# Designing a nanobody against a DUF3263 domain-containing protein

The target is a DUF3263 domain-containing protein from Gordonia, and the binder is a nanobody; residues in both are numbered sequentially along the chains shown.

Target sequence: MTVHQLRPNNERRNLPADNQTTPLDFLAQWYRHGGGSDQEIFETFGITSREYFSHILETLDDEHSDFSVATVAAIRSVARRRLWLAS

Starting nanobody, the first working design: EVQLVESGGGLVQPGGSLRLSCAASGSISSYNSLAWYRQAPGKGRELVAGIDSRGGTYYADSVKGRFTISRDNAKNTLYLQMNSLRPEDTAVYYCAFRVARSLYGPSIDYWGQGTLVTVSS

In silico complex, binder last:
């Protein structure tokens, strides 16, 4: 039996071989929509939303400040809410 | 290159149970996520359940409470226990294993060839 390398062809699309989407870039795109669905997060990063949002908060605590203060605050708020809901 | 072989599909009556297995040719602990997808005739492939490297699980709403994903790292096997099966669960089920070096880099997905589950009276 031979594994055939396929990607899902639903809207969570195949990622390029040199994918540059970081966890923070994903949330910067999705925070106004509540942070993306659990399905989208699992398909994109291969982890549960609980692990993903924990990672986001750790990253923000390390002072990655490519975004405005207001955007960082909004992202942090979404991440905290999502962790509370997943607990 | 890893090889994935699904088994355990078949014909089952509504309300019945099946357990799917996905045997891998190498260690499954080296993958950052393992998942089951399904594809019904005329529909796109959908994520059914996933398990990450820390044991966190994801389930689609349509299967929550009825399906359980698990893995046995010693046997390099991913499982899907399917209980209370319904006709709408009829599909080809695929296992998918993801390799990623980090959350900040590219990933590669490996897929099995699928196993058919038919839920019918």

Structures and binding effects alike are computed from models, and no experiment has yet tested them.

## Gly50 to Leu with Tyr110 to Glu

This variant changes two binder loops. Gly50, in CDR2, only grazes the target's Phe42. Tyr110, near the end of CDR3, has no steady contact with the target.

Binding after Gly50 to Leu and Tyr110 to Glu is predicted to be much weaker, so the working design stays unchanged. The model finds no reliable placement for the variant, so its new contacts can't be read. Leucine's added bulk may be hard to fit where glycine sat, but the two mutations aren't separated here.

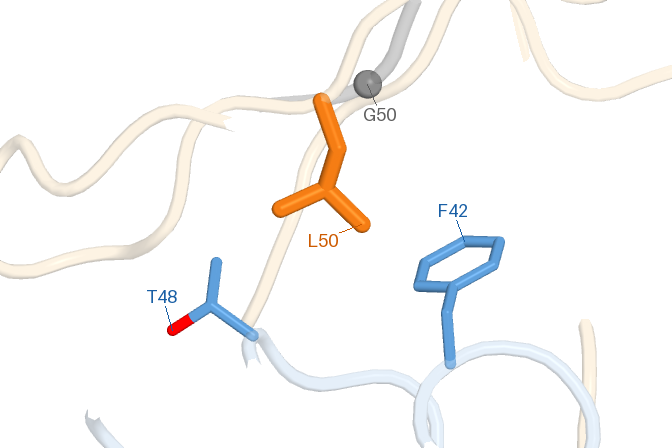
Close-up of Gly50 to Leu, with the old side chain gray, the new one orange, and target residues Phe42 and Thr48 blue. In every panel, a dashed line is a polar contact in that particular model; the text goes by what most predictions agree on, which may be fewer bonds.

## Asp52 to Tyr

Asp52 sits in CDR2. It packs against the target's Ile47 and hydrogen-bonds to both the backbone and the side chain of the target's Thr48.

Bottom line on Asp52 to Tyr: much poorer predicted binding. The working design keeps Asp52. The variant's pose is too uncertain to show what Tyr52 touches. A likely reason is that tyrosine, larger and uncharged, can't stand in for a compact acid that bonds to Thr48.

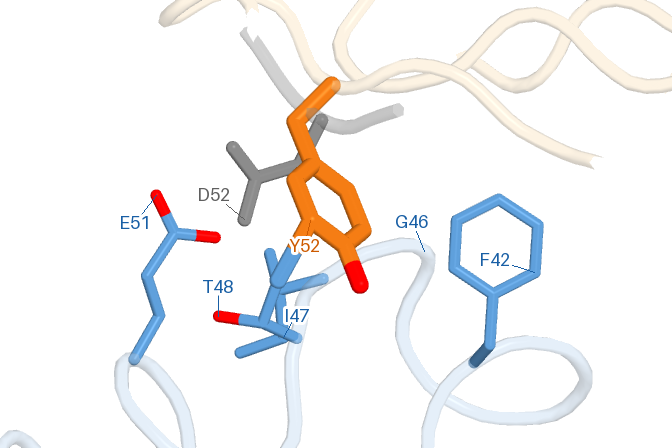
Close-up of Asp52 to Tyr, with target residues Phe42, Gly46, Ile47, Thr48 and Glu51.

## Tyr104 to Trp

Tyr104, in CDR3, packs against the target's Thr22, Pro23 and His55, and also hydrogen-bonds to His55.

Tyr104 to Trp is expected to make binding weaker, and the working design is kept. The binder shifts, and Trp104 packs on the target's Pro23, Phe45, Ile47, Tyr52 and His55. That is a broad greasy contact, but the hydrogen bond to His55 is gone, and the neighboring Leu103 loses its packing on Pro23 and His55. The extra aromatic surface probably doesn't repay those losses.

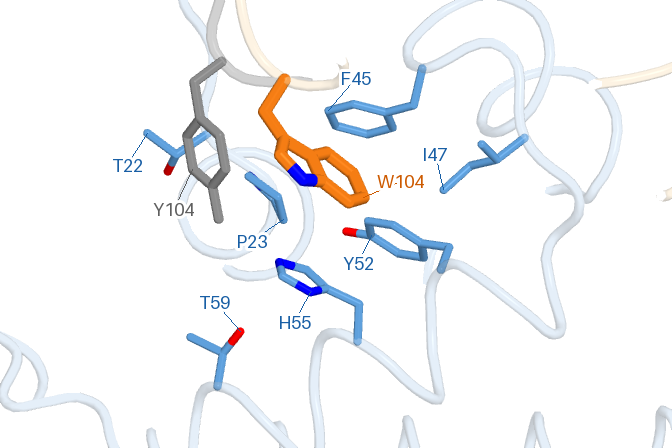
Close-up of Tyr104 to Trp, with target residues Thr22, Pro23, Phe45, Ile47, Tyr52, His55 and Thr59.

## Gly50 to Ser with Ser107 to Leu

Gly50 of CDR2 makes its slight contact with the target's Phe42. Ser107, in CDR3, touches nothing on the target steadily.

Binding after Gly50 to Ser and Ser107 to Leu is predicted to be far weaker, and neither mutation is carried forward. With no trustworthy pose, the contacts don't explain the drop. Leu107 may expose a greasy side chain without a good partner, but the serine at position 50 could equally be responsible.

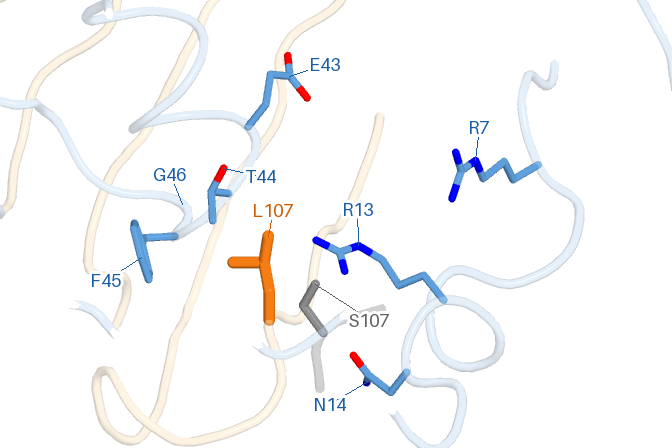
Close-up of Ser107 to Leu, with target residues Arg7, Arg13, Asn14, Glu43, Thr44, Phe45 and Gly46.

## Tyr58 to Thr with Leu103 to Gln

Tyr58, in CDR2, packs on the target's Asp38 and Gln39. Leu103, in CDR3, packs on the target's Pro23, Phe45, Ile47 and His55.

Bottom line on Tyr58 to Thr and Leu103 to Gln: poorer predicted binding. The working design stays as it was. In the shifted pose, Thr58 packs on the target's Phe42, as does the binder's Ala35, but Gln103 has no steady contact, and Arg98 loses its hydrogen bond to the backbone of the target's Thr44. Polar glutamine is probably a poor match for the mostly greasy surface that held Leu103, though the share owed to each mutation is unknown.

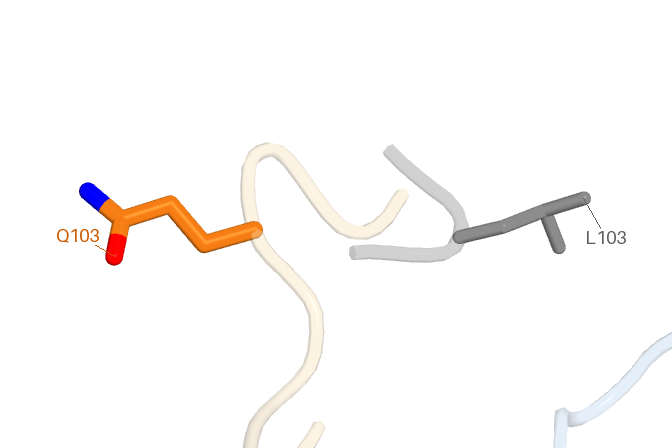
Close-up of Leu103 to Gln, with the old binder laid onto the new pose; no target residue is close enough to be drawn.

## Tyr110 to Met

Tyr110, at the end of CDR3, has no steady contact with the target. Here it changes alone.

Tyr110 to Met is predicted to make binding weaker, and Tyr110 stays in the working design. Met110 has no steady target contact either, so the interface doesn't explain the result. One possibility is that the aromatic ring helps hold CDR3 in shape from within the binder.

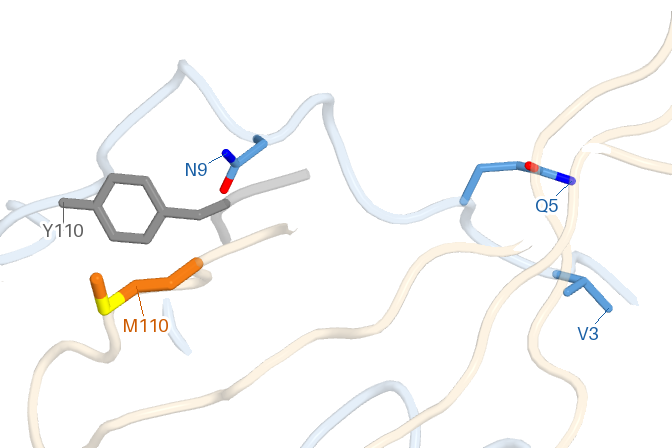
Close-up of Tyr110 to Met, with target residues Val3, Gln5 and Asn9.

## Gly56 to Arg with Pro106 to Val

Gly56, in CDR2, lightly touches the target's Thr48. Pro106, in CDR3, packs on the target's Ala17.

Binding after Gly56 to Arg and Pro106 to Val is modeled as much weaker, so both original residues remain. The variant's placement is unreliable and reveals no replacement contacts. Swapping the smallest residue for a long, charged one at position 56 may cause crowding, but losing the rigid proline could matter as well.

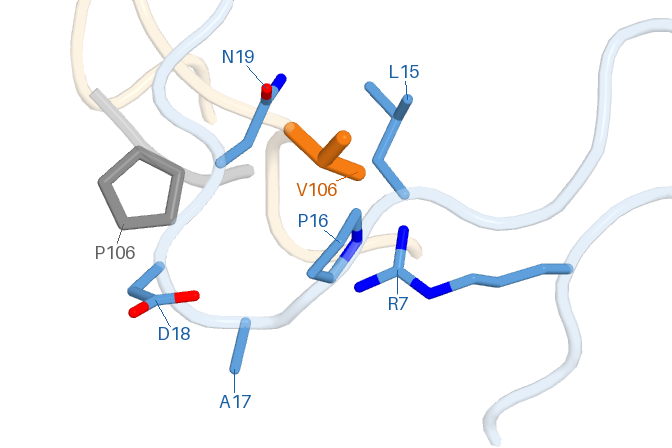
Close-up of Pro106 to Val, with the variant laid onto the earlier design's pose and target residues Arg7, Leu15, Pro16, Ala17, Asp18 and Asn19.

## Ser33 to Gly with Ser107 to Thr

Ser33, in CDR1, packs on the target's Phe42 and Gly46. Ser107, in CDR3, has no steady target contact.

Bottom line on Ser33 to Gly and Ser107 to Thr: poorer predicted binding, with the working design unchanged. The pose moves. Gly33 forms a backbone-to-backbone hydrogen bond with the target's Gly46, and Thr107 brushes the target's Arg13 and Asn19, while Tyr104 stops packing on His55. Glycine has no side chain to pack with, which may contribute, but the mutations can't be judged separately.

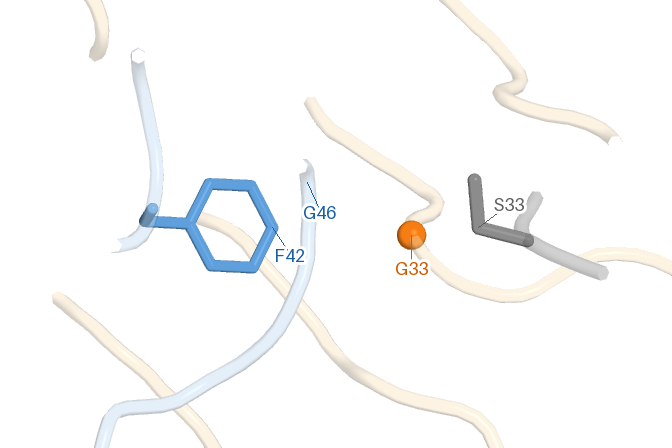
Close-up of Ser33 to Gly, with target residues Phe42 and Gly46.

## Asp52 to His

In the working design, Asp52 of CDR2 still packs on the target's Ile47 and hydrogen-bonds to the backbone and side chain of Thr48.

Asp52 to His is expected to make binding far weaker, and the aspartate is retained. No dependable pose emerges, so any contacts of His52 are unknown. Histidine is polar, yet it lacks aspartate's negative charge and small size, which may be what this spot beside Thr48 needs.

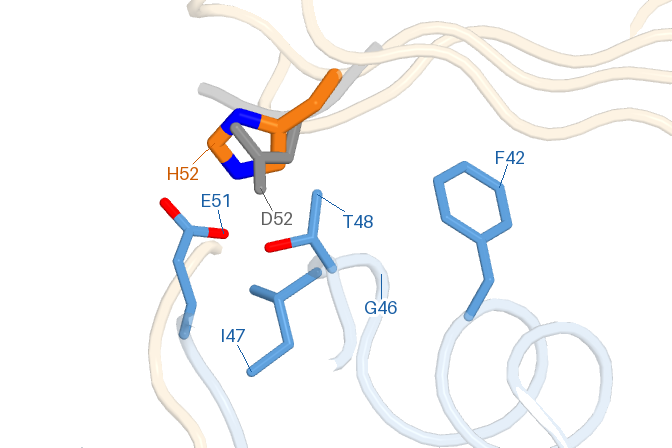
Close-up of Asp52 to His, with target residues Phe42, Gly46, Ile47, Thr48 and Glu51.

## Ile108 to Thr with Asp109 to Leu

These neighbors lie late in CDR3. Neither Ile108 nor Asp109 has a steady contact with the target.

Binding after Ile108 to Thr and Asp109 to Leu is predicted to be stronger, and both mutations enter the working design. The binder resettles: Thr108 packs on the target's Asp18, while Leu109 packs on Pro16 and Ala17 and hydrogen-bonds to Asp18 through its own backbone. Tyr37 gains packing on Pro16, Tyr104 on Ile47, and Ser107 a backbone-to-backbone hydrogen bond with Asn19. In exchange, Ser33 leaves Phe42, Leu103 leaves Pro23, and Arg98 loses its bond to the backbone of Thr44. Greasy leucine plausibly suits Pro16 and Ala17 better than charged aspartate does, but the gain belongs to the pair.

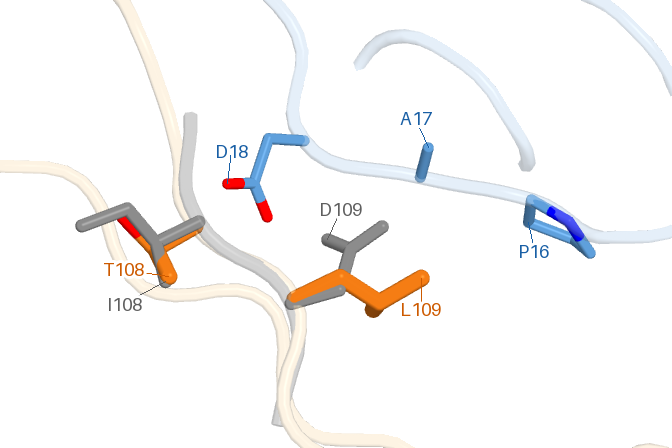
Close-up of Ile108 to Thr and Asp109 to Leu, with the old binder laid onto the new pose and target residues Pro16, Ala17 and Asp18.

## Arg98 to Asn with Tyr104 to Ser

Both residues are in CDR3. Arg98 hydrogen-bonds to the backbone of the target's Ala17 and Glu43 and packs on Phe45. Tyr104 packs on the target's Pro23, Ile47 and His55 and hydrogen-bonds to Glu51.

Bottom line on Arg98 to Asn and Tyr104 to Ser: much poorer predicted binding. The working design keeps Arg98 and Tyr104. Asn98 only skims Phe45 and Gly46, and Ser104 has no steady contact. As the pose shifts, Asp52 gains contact with Thr48 and Leu103 with His55, but Tyr37, Ser107 and Thr108 lose theirs with Pro16, Asn19 and Asp18. Both replacements are probably too short to cover the same surface; their separate costs are unknown.

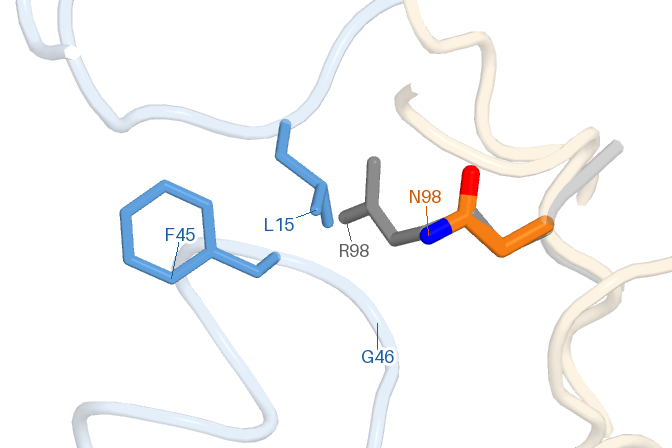
Close-up of Arg98 to Asn, with the old binder laid onto the new pose and target residues Leu15, Phe45 and Gly46.

## Leu109 to Met

Leu109, now part of the working design's CDR3, packs on the target's Pro16 and Ala17, and its backbone hydrogen-bonds to Asp18.

Leu109 to Met is predicted to make binding weaker, so Leu109 stays. Met109 has no steady target contact. The shift also costs Tyr37 its packing on Pro16, Tyr104 its packing on Ile47, and Ser107 its backbone bond with Asn19. Ser33 regains Phe42, and Arg98 gains contacts with Thr44 and Gly46. Since both side chains are greasy, leucine's more compact shape may be what matters.

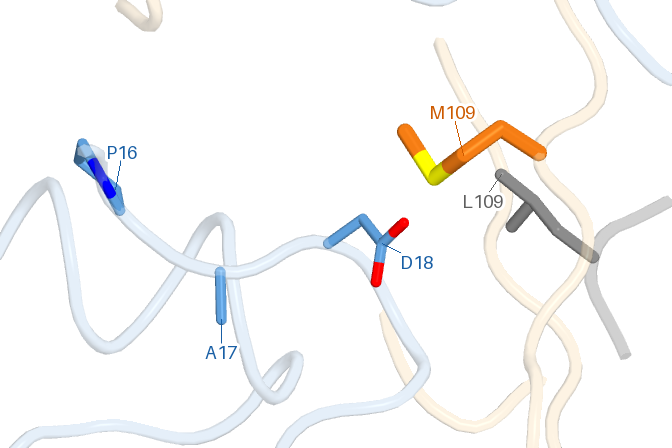
Close-up of Leu109 to Met, with target residues Pro16, Ala17 and Asp18.

## Asp52 to Leu with Tyr58 to Asn

Both positions are in CDR2. Asp52 packs on the target's Ile47 and hydrogen-bonds to the backbone of Thr48. Tyr58 packs on the target's Asp38, Gln39 and Phe42.

Binding after Asp52 to Leu and Tyr58 to Asn is predicted to be far weaker, and the working design is unchanged. The pose is too uncertain for its contacts to be described. Leucine can't make aspartate's side-chain hydrogen bond, and asparagine lacks tyrosine's ring; either loss, or both, could be to blame.

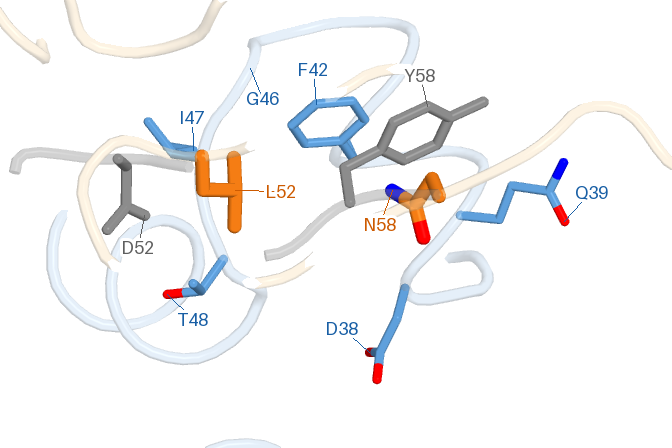
Close-up of Asp52 to Leu and Tyr58 to Asn, with target residues Asp38, Gln39, Phe42, Gly46, Ile47 and Thr48.

## Ala100 to Arg

Ala100, in CDR3, has no steady contact with the target.

Bottom line on Ala100 to Arg: improved predicted binding. The mutation joins the working design. Arg100's side chain hydrogen-bonds to the backbone of the target's Phe45. The likely reason is reach: a long, polar side chain finds a partner that alanine can't.

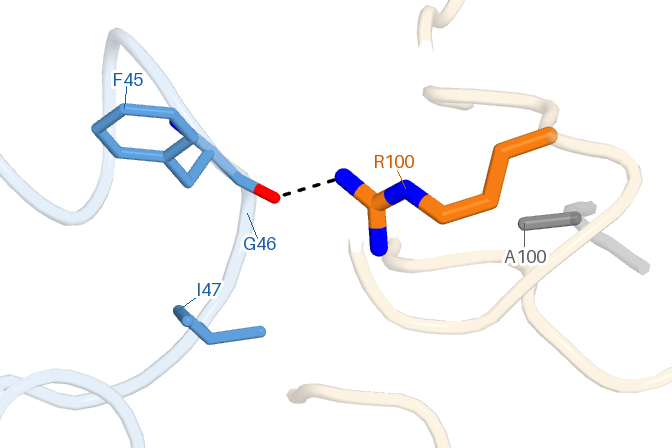
Close-up of Ala100 to Arg, with target residues Phe45, Gly46 and Ile47.

## Tyr58 to Asp

Tyr58, in CDR2, packs on the target's Asp38, Gln39 and Phe42. This time it changes alone.

Tyr58 to Asp is expected to make binding weaker, and the working design keeps its tyrosine. Asp58 sits close to the target's Asp38, and although Leu47 gains packing on Gln39, two negative charges near each other probably repel.

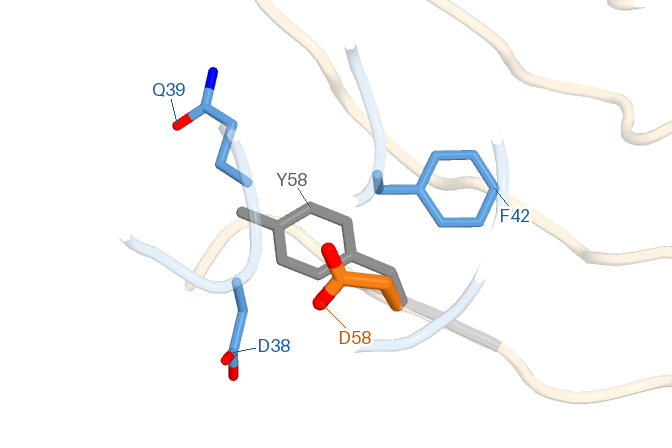
Close-up of Tyr58 to Asp, with target residues Asp38, Gln39 and Phe42.

## Ser107 to Arg

Ser107, in CDR3, shares a backbone-to-backbone hydrogen bond with the target's Asn19.

Binding after Ser107 to Arg is predicted to be much weaker, so Ser107 remains. Arg107 does hydrogen-bond to the backbone of the target's Asp18 and Thr44 and packs on Asn19. Yet the pose shifts: Arg100 trades its bond to Phe45's backbone for one to Thr44's, Ser33 loses its bond to Gly46's backbone, and Tyr104 leaves Ile47. Arginine's bulk may disturb its surroundings, though the contacts alone don't account for so large a drop.

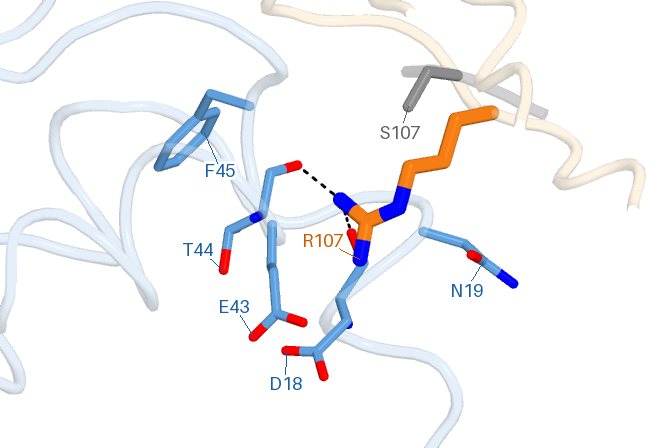
Close-up of Ser107 to Arg, with target residues Asp18, Asn19, Glu43, Thr44 and Phe45.

## The final design

The best design overall combines Ile108 to Thr, Asp109 to Leu and Ala100 to Arg. Its predicted binding is far stronger than the starting nanobody's, and confidence in its modeled interface is moderate.

Final nanobody: EVQLVESGGGLVQPGGSLRLSCAASGSISSYNSLAWYRQAPGKGRELVAGIDSRGGTYYADSVKGRFTISRDNAKNTLYLQMNSLRPEDTAVYYCAFRVRRSLYGPSTLYWGQGTLVTVSS

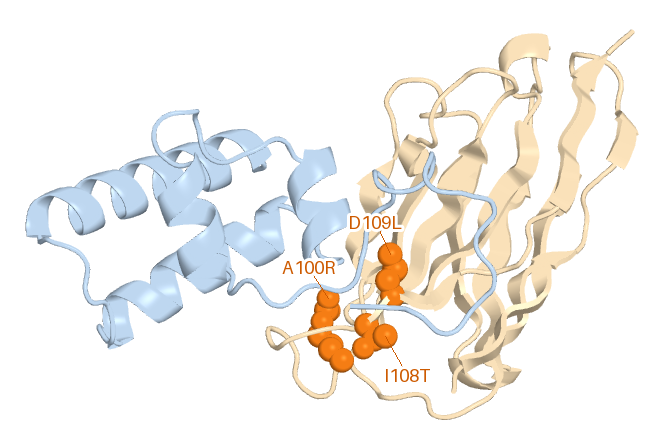
The whole final complex, with the target pale blue, the binder pale orange, and the side chains that differ from the start shown as orange spheres.

## What this target wants from a binder

The predictions favor a binder that covers the greasy surface around the target's Phe42, Phe45 and Ile47 while meeting the polar and charged groups nearby.

In CDR2, they favor a small acid at position 52, beside Ile47 and Thr48: tyrosine and histidine each fare far worse alone, as does leucine alongside a second mutation. Position 58 favors tyrosine. An acid there sits badly near the target's Asp38, and threonine and asparagine appear only in losing pairs. Arg54, never varied, keeps a salt bridge with the target's Glu51 in both the starting and final models.

In CDR3, position 104 favors tyrosine, which combines packing with hydrogen bonding; tryptophan is worse alone, and serine fails in a pair. Arginine at position 100 is the clearest single gain. Arg98 also looks useful, though its replacement was tested only alongside another.

Leucine at 109 is favored over methionine, but its advantage over aspartate was seen only together with Thr108, and neither Thr108 nor Leu109 keeps a firm contact in the final model. Ser107 is best left small: arginine is far worse alone, while leucine and threonine appear only in losing pairs. Tyr110 merits keeping despite touching nothing on the target, since methionine alone weakens predicted binding.

Be wary of larger side chains at Gly50 and Gly56, and of replacing Ser33, Leu103 or Pro106. Each of those warnings rests on paired mutations, so testing them singly would teach the most.